# Design review: nanobody variants against a YdhG-like protein

The starting design was a nanobody modelled against a YdhG-like domain-containing protein from Nocardioidaceae, where it sat on a surface made mostly of loops and strands.

Target sequence: MSDPVMDYLAGVEPAKRALIEHYYDLVLELFPEAVPGTKYAMACYTLRGKGLVSVMATKAGLSVIPFSGSLNAQVAGDFEVSEGGGSLYCTVERPLPDEAFAELVRLRAAQIG

Starting nanobody: QVQLVESGGGLVQAGGSLRLSCAASGFTVSSKNMGWYRQAPGKQRELVAAISKEIPNIYADFVKGRFTISRGNAKNTVYLQMNSLSVEDTAVYYCATIRDLFGSLFSADYWGQGTQVTVSS

The two are predicted to dock like this:
Amino acid sequence: MSDPVMDYLAGVEPAKRALIEHYYDLVLELFPEAVPGTKYAMACYTLRGKGLVSVMATKAGLSVIPFSGSLNAQVAGDFEVSEGGGSLYCTVERPLPDEAFAELVRLRAAQIG
Amino acid sequence: QVQLVESGGGLVQAGGSLRLSCAASGFTVSSKNMGWYRQAPGKQRELVAAISKEIPNIYADFVKGRFTISRGNAKNTVYLQMNSLSVEDTAVYYCATIRDLFGSLFSADYWGQGTQVTVSS
Repeated sequence: MSDPVMDYLAGVEPAKRALIEHYYDLVLELFPEAVPGTKYAMACYTLRGKGLVSVMATKAGLSVIPFSGSLNAQVAGDFEVSEGGGSLYCTVERPLPDEAFAELVRLRAAQIG
Repeated sequence: QVQLVESGGGLVQAGGSLRLSCAASGFTVSSKNMGWYRQAPGKQRELVAAISKEIPNIYADFVKGRFTISRGNAKNTVYLQMNSLSVEDTAVYYCATIRDLFGSLFSADYWGQGTQVTVSS
């Protein structure tokens, strides 16, 4: 049995991996029933078979992907969001605050129902 | 002048393979997120695969390991290798530049004209 989130994180630079692990710990605190899996062949946490959130390492930092174009802007403050809303960008040096990340996950979970 | 020209479509039997090409001009393919979308008659255009500047390549769940997106930077071309084709893969395939991979179709900046793929049983 493979865990695609663990498989992905094994290749991630340690500082970024640690931050991603922290965010996924928050996901499991909020939704203990969330399950590691893949959507679009991308490692993520799922809820009831749907993509809940993915956090991916980039050259510049991290990309937060809630599988919806309408959610990131609601929590981003002055953090950069992609034009279509699908990615929120942060860094190890300036991470998205835990409260904002938790709210993002709650908003996505509400869409999933 | 930005231009995307798809080629490589055609008629193929189920279980067969096709390789699609998307030749780009007016920009460098390595500078953008690039992707393949498809549209079957009466259906919405849907993402098939994307090659990202920053994260690993992504694939729609229906691909199930059968397709591979790649980039030939020397030829300024993006490819889609399609294996194990089934009748459900019949569609017009479009190359696009992608502003936002996880937004709506409206996140794409520019589209090619499309190439028809028809899979016969």

Every structure and binding outcome here is a computer prediction, not a measurement. Residues are numbered sequentially along each chain, not by an antibody scheme.

The binder's CDR2 and nearby framework gathered around target Tyr40. Binder Leu47 and Ile58 packed against that tyrosine, while binder Tyr59 paired its backbone with those of target Tyr40 and Ala41. Binder Asp61 formed a salt bridge with target Lys39, and binder Ile55 and Pro56 rested on target Met56.

The binder's CDR3 met the target loop running from Ser82 to Gly86. Binder Arg99 paired with target Glu83, binder Asp100 hydrogen-bonded along the loop, and binder Phe102 lay among target Tyr40, Met42, Ile65 and Gly86.

## 1. Glutamate in place of Asp100

Were the binder to take on glutamate in place of Asp100 in CDR3, the predicted result would be a loss of binding. The aspartate had hydrogen-bonded to target Ser82 and to the backbone of target Gly84, Gly85 and Gly86, whereas the variant found no reliable pose. Glutamate kept the charge but added a methylene group, which probably carried the carboxylate past the spot where the loop could hold it. The starting design remained the running best.

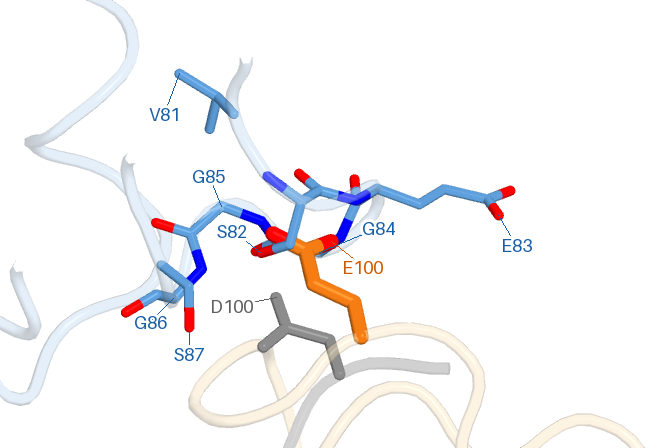
Glutamate (orange) in place of Asp100 (gray) beside target residues Val81 to Ser87 (blue), with the variant laid onto the earlier pose. Dashes in these pictures mark polar contacts in a single prediction; only those that persist from model to model count as bonds in the text.

## 2. Asparagine in place of Ile58

With asparagine engineered in place of Ile58 in CDR2, the target was predicted to find the binder a looser partner. Isoleucine had packed against target Tyr40. Asparagine still did so and added a hydrogen bond to that residue's backbone, but binder Pro56 lost its packing against target Met56. The new polar bond apparently did not repay the loss of nonpolar contact, and the mutation was dropped.

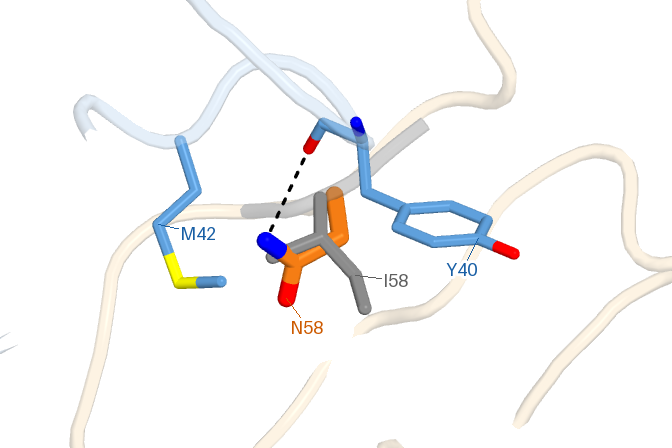
Asparagine in place of Ile58, with target Tyr40 and Met42.

## 3. Glycine in place of Arg99, leucine in place of Phe102

Grafting glycine in place of Arg99 and leucine in place of Phe102 onto the running best greatly loosened its modelled grip. These CDR3 mutations removed both the salt bridge to target Glu83 and the aromatic ring that had lain against target Tyr40, Met42, Ile65 and Gly86. No dependable pose emerged. Either change could have done the damage, and neither was kept.

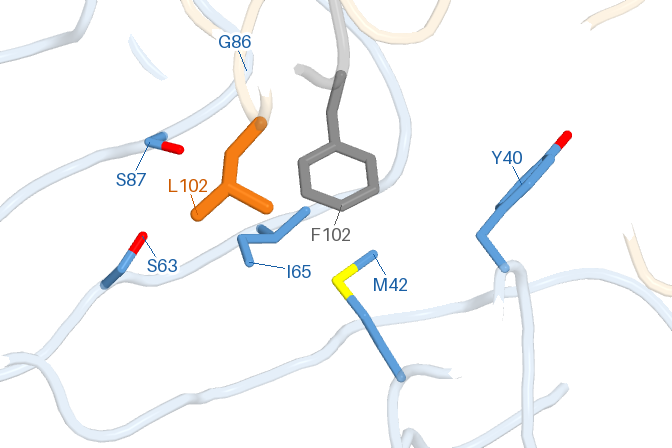
Leucine in place of Phe102, with target residues including Tyr40, Met42, Ile65 and Gly86.

## 4. Leucine in place of Ile55, histidine in place of Phe102

Were the binder to carry leucine in place of Ile55 and histidine in place of Phe102, a large loss of binding would be expected. Ile55 in CDR2 had leaned on target Met56, and Phe102 in CDR3 had occupied a mostly nonpolar patch. The variant could not be placed with any certainty and was set aside. A smaller, more polar ring plausibly suited that patch poorly, although its effect could not be separated from that of the leucine.

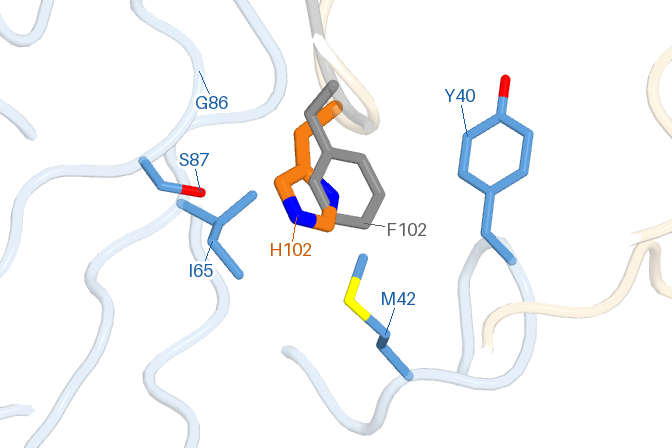
Histidine in place of Phe102, with target Tyr40, Met42, Ile65, Gly86 and Ser87.

## 5. Valine in place of Ile55

With valine in place of Ile55, the binder became a looser predicted partner for the target. Isoleucine had packed against target Met56, but valine only grazed target Met56 and Thr58. Both side chains are nonpolar and branch close to the backbone, so the likely cause was the shorter reach of valine. Isoleucine stayed.

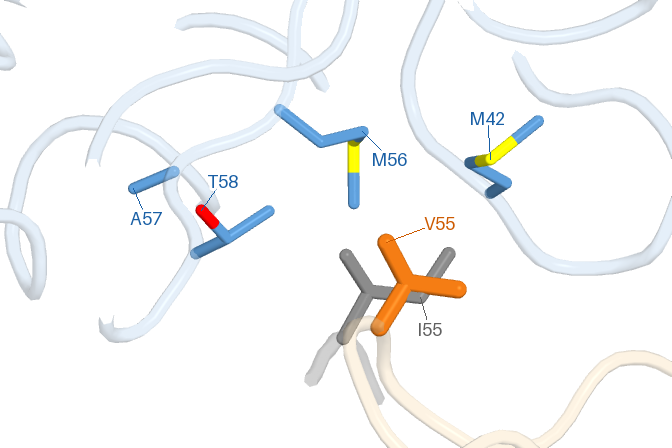
Valine in place of Ile55, with target Met42, Met56, Ala57 and Thr58.

## 6. Serine in place of Asp100

Putting serine in place of Asp100 sharply loosened the running best's computed grip. The aspartate's hydrogen bonds along the target's glycine-rich loop gave way to a complex with no settled arrangement. Backbone amides in such loops often cradle a negative charge, and a short, neutral hydroxyl was probably a poor substitute. The mutation was not retained.

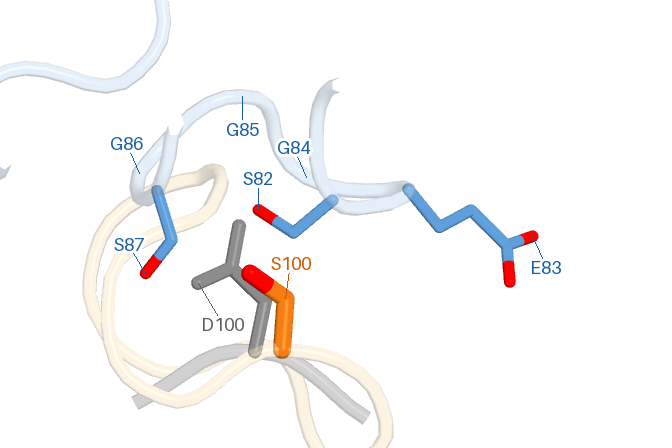
Serine in place of Asp100 beside target Ser82 to Ser87, with the variant laid onto the earlier pose.

## 7. Lysine in place of Asp100

Were the binder to take on lysine in place of Asp100, the result would be a large loss of predicted binding. Where aspartate had fitted against target Ser82 and the nearby glycines, lysine yielded no trustworthy pose. It brought a long, positive side chain to a site that seemed to favor a short, negative one. The running best was unchanged.

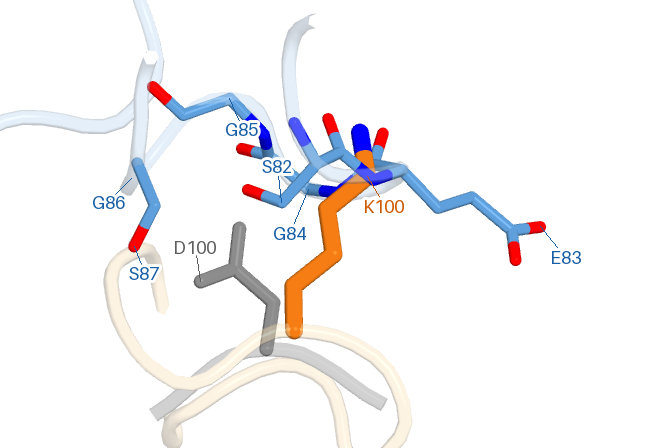
Lysine in place of Asp100 beside target Ser82 to Ser87, with the variant superimposed on the earlier pose.

## 8. Lysine in place of Arg99

With lysine engineered in place of Arg99, the target was expected to find the binder an essentially unchanged partner. Like arginine, lysine packed against target Glu83 and formed a salt bridge with it, suggesting that either long, positive side chain could serve. Binder Leu47 lost its packing against target Tyr40 at no evident overall cost. With no clear gain, arginine stayed.

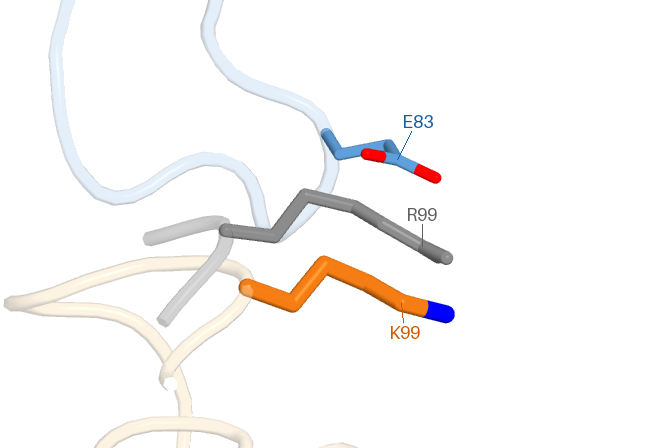
Lysine in place of Arg99, with target Glu83.

## 9. Valine in place of Pro56, serine in place of Phe102

Grafting valine in place of Pro56 and serine in place of Phe102 onto the running best severely weakened its predicted hold. The proline had rested on target Met56 and the phenylalanine on the patch around target Met42 and Ile65, but the variant had no well-defined position and was discarded. Every pair that replaced Phe102 had fared very badly, which implicated the ring, although a second mutation clouded each comparison.

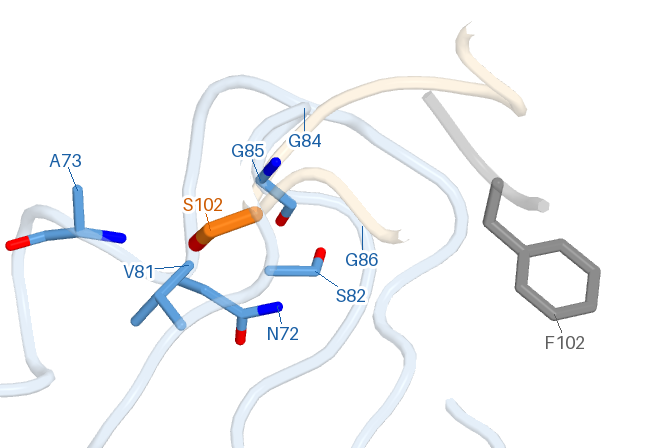
Serine in place of Phe102, laid onto the earlier pose, with target residues including Ser82, Gly84, Gly85 and Gly86.

## 10. Isoleucine in place of Tyr59

Were the binder to adopt isoleucine in place of Tyr59 in CDR2, its computed binding would fall steeply. Tyrosine had packed against target Ala41 and made backbone-to-backbone hydrogen bonds with target Tyr40 and Ala41. The variant gave no credible pose. Isoleucine has the same backbone groups, so the tyrosine side chain may have mattered through its own packing or by keeping that backbone aligned. Tyrosine was retained.

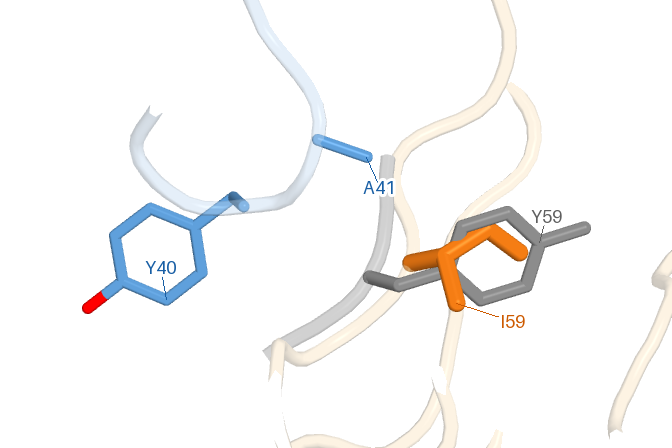
Isoleucine in place of Tyr59, with target Tyr40 and Ala41.

## 11. Arginine in place of Phe106, glutamate in place of Ser107

With arginine in place of Phe106 and glutamate in place of Ser107, the target was predicted to find the binder a tighter partner. Neither original CDR3 residue had touched the target consistently. Arginine now hydrogen-bonded to target Tyr40, while glutamate made no lasting contact, and binder Asp61 lost its salt bridge with target Lys39. The new bond offered a possible explanation, but this trial alone could not divide the credit. The double mutant became the running best.

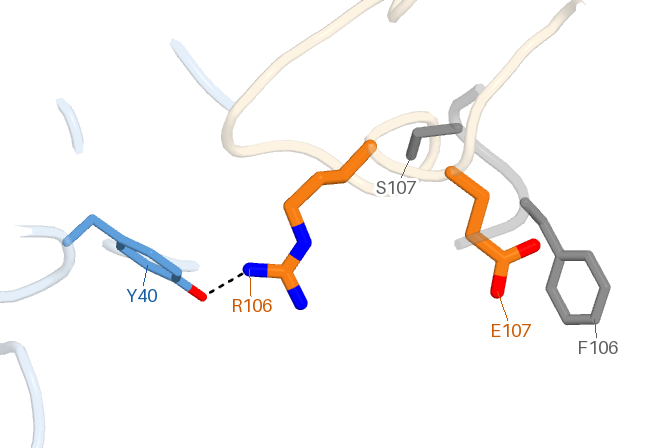
Arginine in place of Phe106 and glutamate in place of Ser107, with target Tyr40 and the old binder laid onto the new pose.

## 12. Glycine in place of Leu105

Grafting glycine in place of Leu105 in CDR3 onto the running best improved its modelled grip. Leucine had packed against target Glu83 and Gly84, and glycine made no persistent contact of its own. Elsewhere, however, binder Asp61 recovered its salt bridge with target Lys39, and binder Phe102 gained packing against target Tyr40 and Phe67 relative to the preceding design. Less bulk or more backbone freedom may have let CDR3 seat better. The glycine was carried forward.

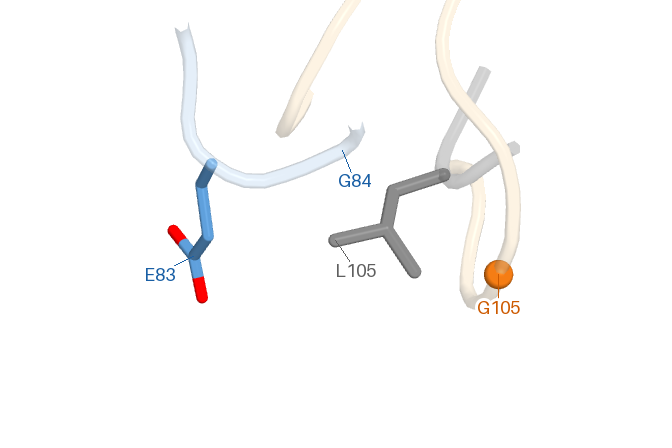
Glycine in place of Leu105, with target Glu83 and Gly84.

## 13. Phenylalanine in place of Arg106

Were the binder to take back phenylalanine in place of Arg106, the expected result would be a loss of binding. In the running best, arginine no longer held a steady contact with the target, whereas phenylalanine packed against target Tyr40. Yet binder Glu54 lost its packing against target Thr58, binder Arg99 its salt bridge with target Glu83, and binder Ser104 its backbone bond with target Gly84. Arginine therefore seemed to help indirectly, perhaps through the way CDR3 sat, and it was kept.

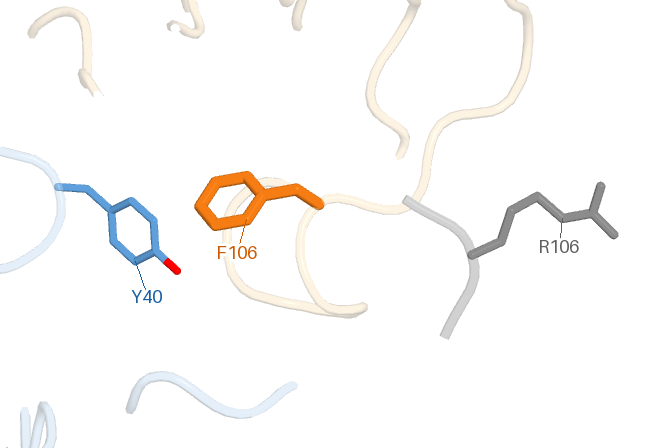
Phenylalanine in place of Arg106, with target Tyr40 and the old binder laid onto the new pose.

## 14. Serine in place of Glu107

With serine restored in place of Glu107, the binder was predicted to be a tighter partner. Neither residue made steady contact with the target, so the contacts did not explain the gain. Together with trial 13, the result suggested that arginine had been the useful half of the pair in trial 11. This variant became the running best.

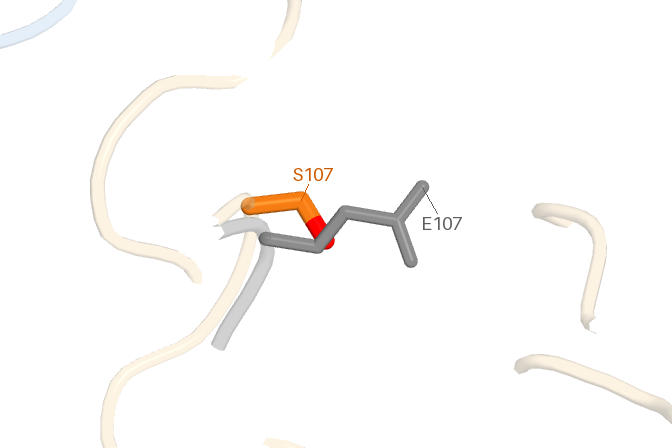
Serine in place of Glu107, with no target residue close enough to be drawn.

## 15. Glutamine in place of Asp100

Introducing glutamine in place of Asp100 greatly loosened the running best's predicted grip. Glutamine merely brushed target Gly84 and kept none of the aspartate's hydrogen bonds. Binder Arg99 also lost its hold on target Glu83, as did binder Ile55 on target Met56. New packing of binder Glu54 against target Tyr89 and binder Phe102 against target Ser68 did not compensate. A longer, neutral side chain apparently let the wider interface shift, and the mutation was dropped.

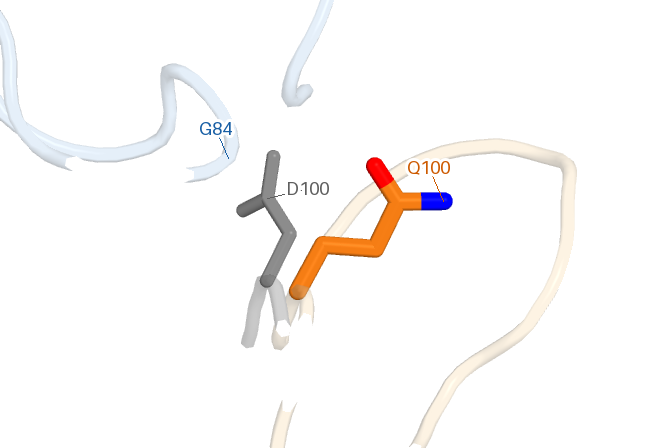
Glutamine in place of Asp100, with target Gly84 and the old binder laid onto the new pose.

## 16. Proline in place of Ser104

Were the binder to take on proline in place of Ser104 in CDR3, a large loss of binding would be predicted. Serine had lain against target Gly69 and shared a backbone hydrogen bond with target Gly84, while the variant reached no reliable pose. Proline lacks an amide hydrogen and restricts the backbone, so it could have broken that bond or distorted the loop. Serine stayed.

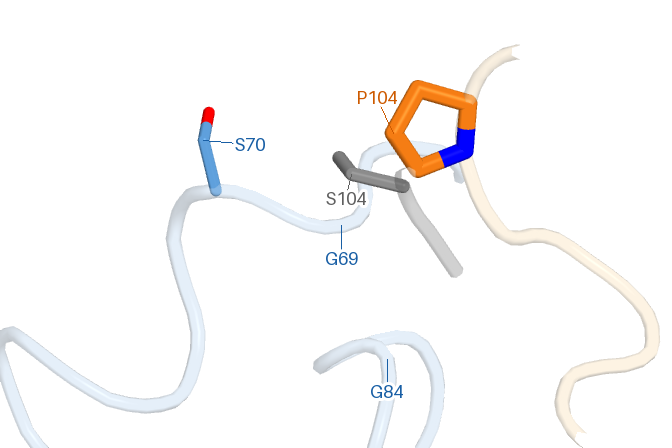
Proline in place of Ser104, laid onto the earlier pose, with target Gly69, Ser70 and Gly84.

## 17. Asparagine in place of Arg99

With asparagine engineered in place of Arg99, the target was expected to find the binder a looser partner. Arginine's packing and salt bridge with target Glu83 dwindled to a glancing contact. Since lysine had been tolerated earlier, asparagine probably lacked the necessary reach, positive charge or both. The mutation was not kept.

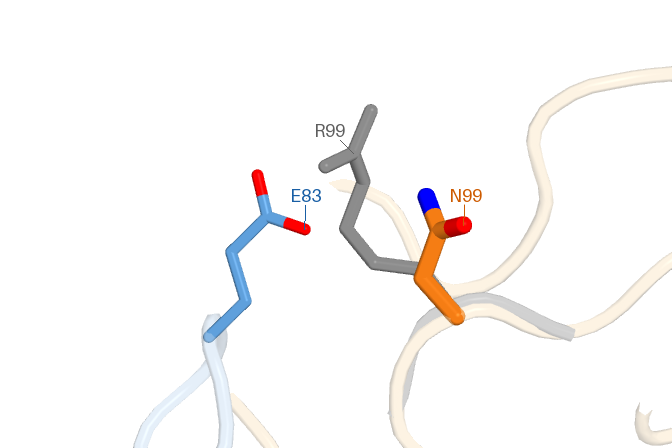
Asparagine in place of Arg99, with target Glu83.

## The overall best design

The variant from trial 14 ranked highest, with a well-defined modelled interface and far better predicted binding than the start. It differed from the start only by glycine in place of Leu105 and arginine in place of Phe106.

Final sequence: QVQLVESGGGLVQAGGSLRLSCAASGFTVSSKNMGWYRQAPGKQRELVAAISKEIPNIYADFVKGRFTISRGNAKNTVYLQMNSLSVEDTAVYYCATIRDLFGSGRSADYWGQGTQVTVSS

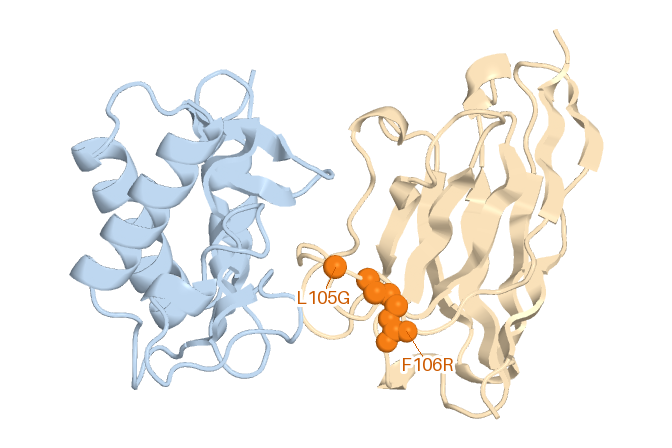
The whole final complex, with the target pale blue, the binder pale orange and the side chains that differ from the start as orange spheres.

## What this target wants from a binder

At the target's glycine-rich loop, the predictions favored a short, negative aspartate at binder position 100. Glutamate was worse, and serine, lysine and glutamine were far worse. They also favored a long, positive arginine or lysine at position 99, facing target Glu83, and serine over proline at position 104, where the backbone paired with target Gly84. Phenylalanine at binder position 102 appeared to suit the nonpolar patch around target Met42 and Ile65, although it was never changed alone.

In CDR2, the predictions favored isoleucine at position 55 to reach target Met56, isoleucine at 58 against target Tyr40, and tyrosine at 59 beside target Ala41. The changes to avoid were a shorter side chain at 55, a polar one at 58 and a branched aliphatic one at 59, each judged from a single substitution. Binder Asp61 added a salt bridge to target Lys39 but was not varied.

Further along CDR3, the predictions favored glycine over leucine at 105, arginine over phenylalanine at 106 and serine over glutamate at 107. None of the preferred residues held a steady target contact in the final design. At 105 and 106, the predictions argued against bulky nonpolar groups whose local packing came at the expense of contacts elsewhere.